# Fitting a helical minibinder to a DUF538 family protein

The surface this binder covers is a stretch of strands and loops on a DUF538 family protein from Rosales. It combines exposed aromatic side chains with a run of small residues that leaves the backbone accessible. The binder is a helical protein of 93 residues.

Target sequence: MGFFSFKQNLILSLTIFFSLFTKSLASQISVYQVLNDYDFPSGILPKGVENYDLDVSTGEFAAYFSGSCSFSLEDSYQLYYEPAIRGHISKGRLQSLKGVSVKLFWFWVNIVEVRRAGNDLEFSVGFAGAGFPVDNFEESPQCGCGLNCNFGVSSF

Starting binder: SEELRREFRERQREKMREKAKELKKEAGGLSPNELRFRALIALLPAIEEAKEELKEEYPNESTAEKLEEYKEDFGEDTLEEYVKYVLELVKEN

Co-folded model of the target and the binder:
């Protein structure tokens, strides 16, 4: 009685521990690798995503930063990422995107969709959109300095 | 004043017509969303150019402050309306 009960409790405990351990390891796939698996370059998201949720059956996702993330790209576009961004991802398409904004002159507009069209990414603000070469998005920007973080330690 | 706001709007439309002529040269190769975004990118500098020209014509701090106020009164609905205006100019000519 006691010896058999001890063995079953030990086996059950090891099985539960192994399941928790393997589940934790599976959740370590980076969000940037997830982007690549959906035909997106890593530069769609800045560096510093701490955690994410993805329902692979529906494509519903959320990605989390420690705080808001802002930077400028080139001379023209200032980007803002809220601490939590949400949307729906499918191969080559981000839809219903929330929490990402671009400043156009003196106005902030929400980016609501990103679509891969061959060698271009098409960004939509709802009533308008623009395409940019995929190659511009190979590197993830850093919050603050963007892609121009150049002191020899470069943002890999 | 109402007269300055009306003159600013008229100057904006003049600058938007100039931008629409340039945009028309590219329009045939763009998707509808891309064309709308190019119109948005074109109209914003047109508004800024109109502001700067009026500041030069009426060089006092009160006018400059008023023009900044009028520019900042822009809402998203106004941006979409101005995009439609620029696109009508592209289509008609």

All structures and binding effects here come from computational prediction, not laboratory measurement.

At the outset, binder helix 2 lies across two target segments, L104 to F107 and F127 to A130. Helix 3 reaches the target's W106, and helix 4 rests against its F127 and F107. Each step applies one or more swaps to the working design, the best binder so far, and is judged against it.

## Helix 2 at the aromatic loop

Step 1 is L44V, and the predicted affinity declines. The binder's L44, in helix 2, nestles against target L104, F105, W106 and F107. With valine, no reliable bound arrangement emerges. Valine is shorter and branches next to the backbone, so it probably reaches this greasy cluster less well and suits the helix less. Leucine stays.

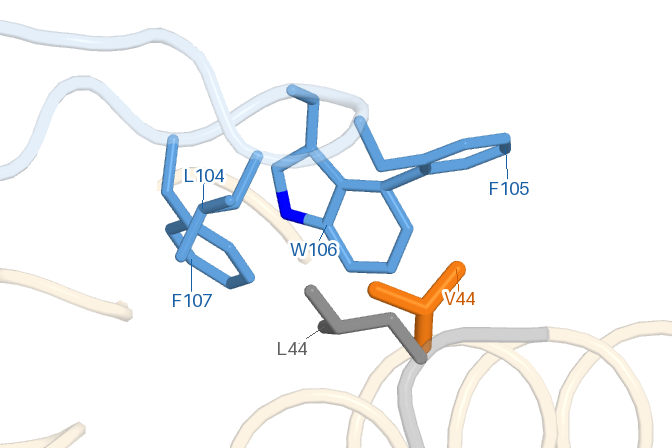
L44V beside target L104, F105, W106 and F107, with the old side chain gray, the new one orange and target residues blue, as in every close-up. In every panel, a dashed line is a polar contact in that particular model; the discussion ignores those that don't recur across predictions.

Step 2 combines L44V with K71W, which should make binding weaker. The binder's K71, in helix 3, lies against target W106 and hydrogen-bonds to its backbone. Tryptophan could in principle stack there, but the complex is again too uncertain to read. K71W does not rescue the valine, and both swaps are dropped.

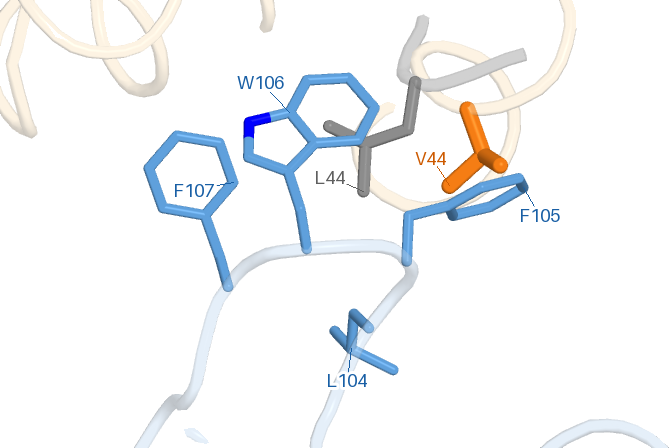
L44V near target L104 to F107, with the variant overlaid on the earlier design's pose.

Step 3 tries L44A, which is predicted to reduce binding. Again the binder finds no dependable placement. Alanine favors helices, so the likelier problem, shared with valine, is too little side chain to reach target L104 and its aromatic neighbors. The working design is unchanged.

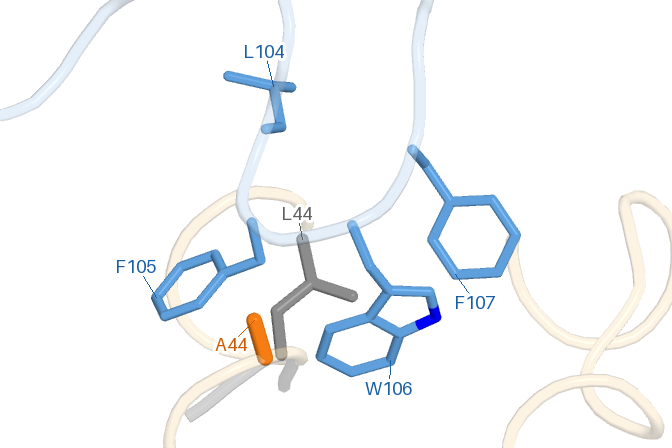
L44A near target L104 to F107, superimposed on the earlier design's pose.

## The start of helix 2 and the periphery

Step 4 makes N33R and E34R, and one would expect this variant to bind more tightly. Originally, both binder residues form backbone hydrogen bonds with target G129, and E34 sits close to target E122, a like charge. Now R33 hydrogen-bonds to target S124 and lies against A128 and G129, while R34 forms a salt bridge with E122. Turning repulsion into attraction is a plausible cause, though the swaps are not tested separately. Both enter the working design.

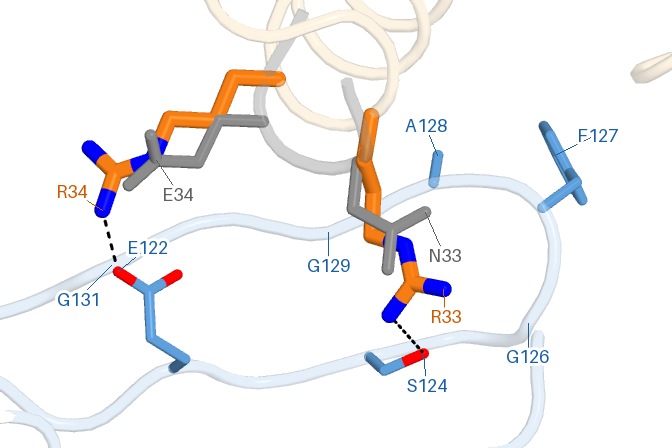
N33R and E34R, with target residues including E122, S124, A128 and G129.

Step 5 introduces K55A and N93Q, and binding is likely to be comparable. Binder position 55, in helix 2, and position 93, at the chain's end, make no lasting contact with the target before or after. The binder's R33 picks up a hydrogen bond to the backbone of target G126, without evident benefit. Neither swap is kept.

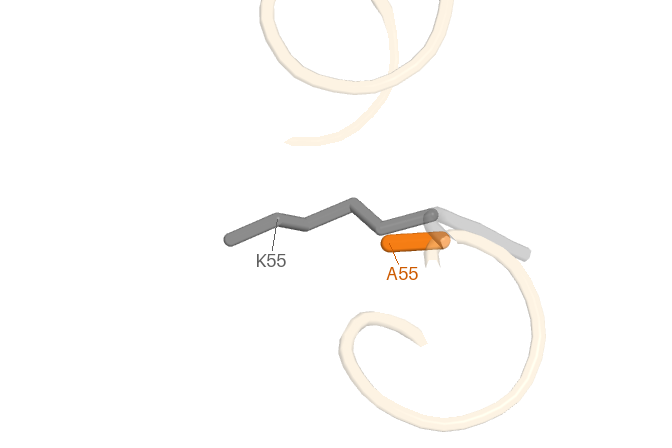
K55A, with no target residue near enough to draw.

Step 6 pairs R36V with G75I, and the predicted affinity falls sharply. The binder's R36, in helix 2, covers target F127 and A128 and hydrogen-bonds to the F127 backbone. Its G75, in a loop, only grazes target F107. The variant has no trustworthy pose. Valine cannot supply a side-chain hydrogen bond, and isoleucine may strain a turn that glycine accommodates. Either could be responsible, and both are discarded.

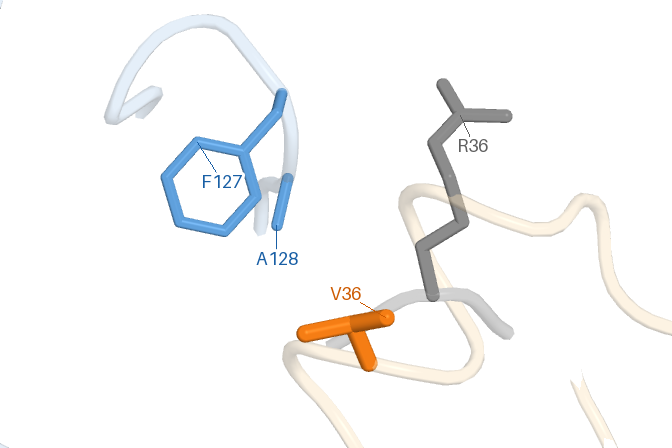
R36V beside target F127 and A128.

Step 7 brings R34K and E80D, which should make binding much weaker. The binder's R34 pairs with target E122, and its E80, in helix 4, lies against target F127. After the swaps, the bound position is uncertain. Both preserve charge, but lysine lacks arginine's broad hydrogen-bonding head and aspartate is a carbon shorter than glutamate. Geometry may therefore matter as well as charge at one or both sites. R34 and E80 remain.

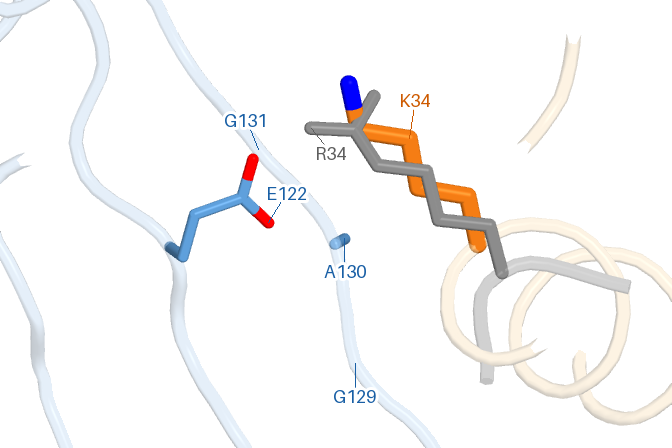
R34K with target E122, G129, A130 and G131.

## The central face of helix 2

Step 8 is P45A, which is predicted to boost binding. Proline and alanine at this binder position both touch target F105, so the contacts do not explain the gain. Proline lacks the amide hydrogen needed for regular helical bonding, and alanine may steady helix 2 right beside L44. A45 joins the working design.

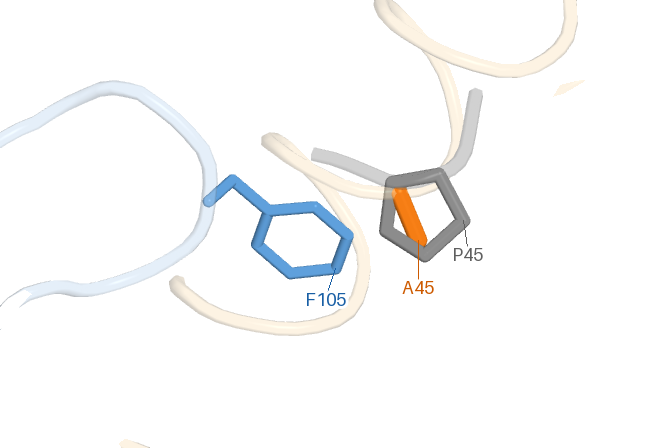
P45A next to target F105.

Step 9 tests F37Y, and one would expect the variant to bind far more weakly. The binder's F37 sits against target L104, A128, G129 and A130, where small residues leave room for a ring. Tyrosine adds only a hydroxyl, yet no convincing complex results. Perhaps that polar tip points into a spot where it finds neither space nor a partner. Phenylalanine is retained.

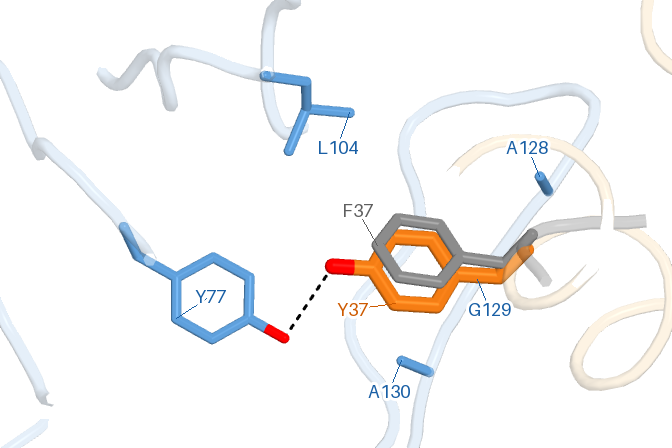
F37Y among target Y77, L104, A128, G129 and A130.

Step 10 makes Q12E and I41E, and binding is likely to be poorer. Binder position 12, in helix 1, has no persistent target contact either way. The binder's I41 touches target L104 and F105, whereas E41 gives up that packing and hydrogen-bonds to target Y77. Binder R33 also gains hydrogen bonds to target S124 and the G126 backbone. In this setting, the polar contacts may not repay the lost packing, although Q12E could contribute. Neither swap is adopted.

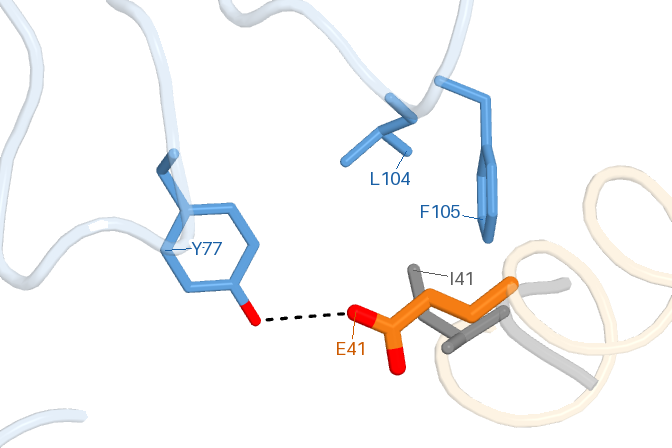
I41E with target Y77, L104 and F105.

Step 11 combines L40I and L44F, and the predicted affinity drops steeply. In the working design, binder L40 touches target L104, and L44 meets L104, F105 and W106. The variant cannot be placed with confidence. Both replacements are hydrophobic, which points to shape: isoleucine branches earlier, and phenylalanine is larger and flat. Their effects cannot be separated here, and both leucines stay.

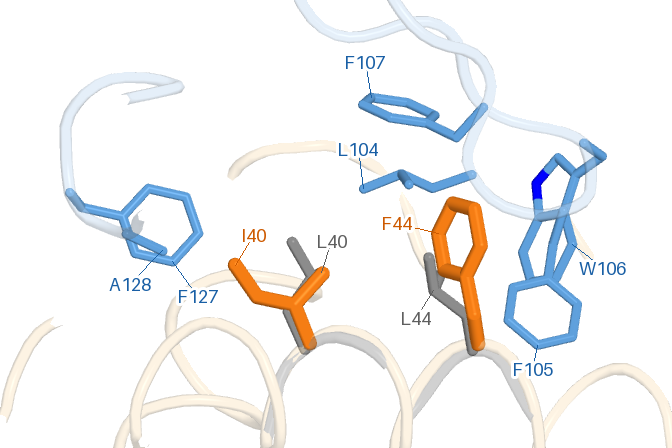
L44F and L40I near target L104 to F107, F127 and A128, overlaid on the earlier design's pose.

Step 12 applies I41L and K71F, which should make binding weaker. Binder L41 keeps isoleucine's contact with target L104 but loses F105. F71 rests on target W106, as the lysine does, and binder R33 gains a hydrogen bond to target S124. The lost F105 contact may matter, as may removal of the lysine's charge. The working design keeps I41 and K71.

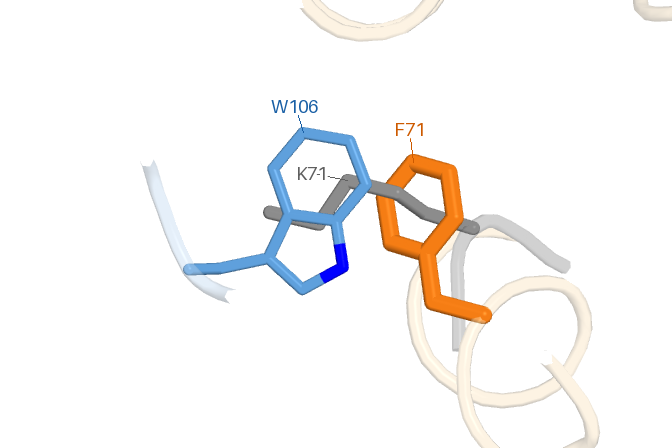
K71F against target W106.

## The small-residue patch and its neighbors

Step 13 uses F37I and I47T, predicted to reduce binding greatly. Binder F37 covers target L104 and A128 to A130, while I47, further along helix 2, leans on target W106. No credible pose is found for the variant. Isoleucine offers less flat surface than a ring, and threonine puts a hydroxyl into a nonpolar contact. Either change could hurt, and neither is carried forward.

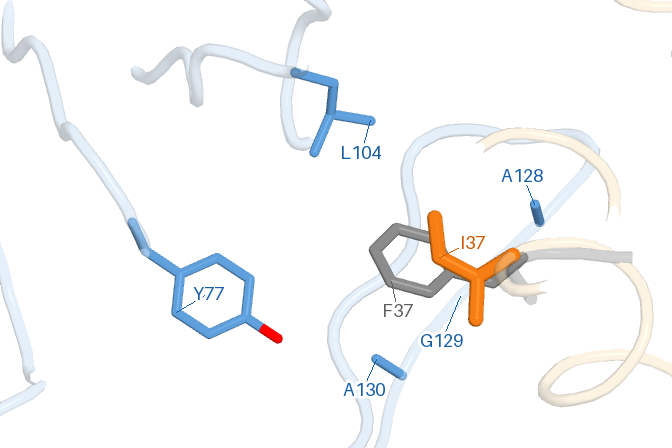
F37I near target Y77, L104, A128, G129 and A130.

Step 14 pairs F37M with L44F, and one would expect much weaker binding. Binder M37 keeps target L104, A128 and G129, adds V125 and loses A130. F44 keeps target F105 and W106 but exchanges L104 for F107, and binder E72 now touches W106. These modest shifts do not readily explain so large a loss. A flexible methionine may replace a ring poorly, or F44 may fit badly. Both swaps are set aside.

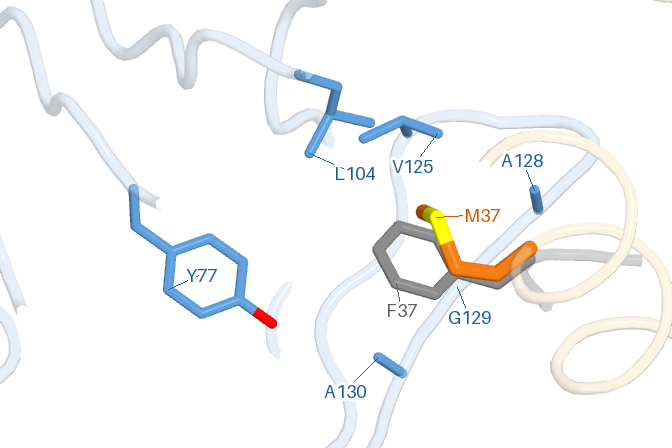
F37M with target Y77, L104, V125, A128, G129 and A130.

Step 15 makes F37W and I41E, and binding is likely to be far better. Binder W37 retains phenylalanine's contacts with target L104, A128, G129 and A130, extends to V125 and Y77, and hydrogen-bonds to Y77. E41 again trades packing on target L104 and F105 for a hydrogen bond to Y77. Elsewhere, binder E68 hydrogen-bonds to target W106, and E76 settles against F127.

The patch evidently has room for a larger ring, and tryptophan's NH sits in a different place from tyrosine's hydroxyl, which may explain their different outcomes. Since I41E also appears in the unfavorable step 10, tryptophan is a tempting explanation, but it is never tested alone and the two may cooperate. Both swaps are kept.

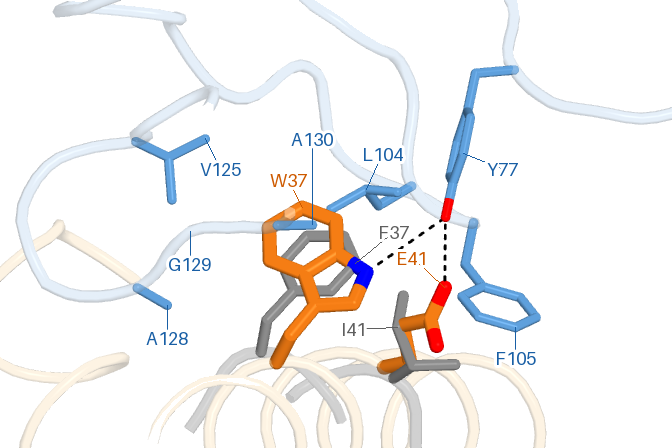
F37W and I41E with target Y77, L104, F105, V125 and A128 to A130.

## What this target wants from a binder

The best design overall carries N33R, E34R, F37W, I41E and P45A. Its modelled interface is confident, and it is predicted to bind far better than the starting binder.

Final binder: SEELRREFRERQREKMREKAKELKKEAGGLSPRRLRWRALEALLAAIEEAKEELKEEYPNESTAEKLEEYKEDFGEDTLEEYVKYVLELVKEN

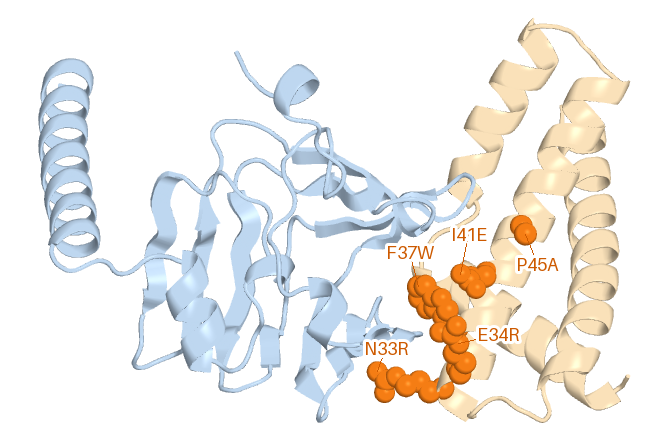
The whole final complex, with the target pale blue, the binder pale orange and side chains that differ from the start as orange spheres.

The predictions favor an interface carried by binder helix 2. Position 37 does best with tryptophan spread over target L104, V125 and A128 to A130, accompanied by glutamate at 41, with both hydrogen-bonding to target Y77. Position 44 favors leucine against the target's aromatic loop, and position 45 favors alanine over proline.

Near target E122, the predictions favor arginines at binder positions 33 and 34. R33 holds the salt bridge in the final model, so the particular pairing can shift. Around target F127, the favored design keeps R36, L40, E76, E80 and V83. Around target W106 and F107, it keeps I47, K51, E68, K71 and F74. These supporting residues are not tested singly, so their individual importance is less certain.

The predictions argue against shortening binder L44, putting tyrosine at 37 or restoring proline at 45. On evidence from paired swaps only, they also discourage aliphatic residues at 37, phenylalanine at 44, aromatics at 71 and an acid facing target E122. Even swaps that preserve charge or hydrophobicity can carry a large predicted cost, which suggests that this surface is particular about side-chain shape and reach.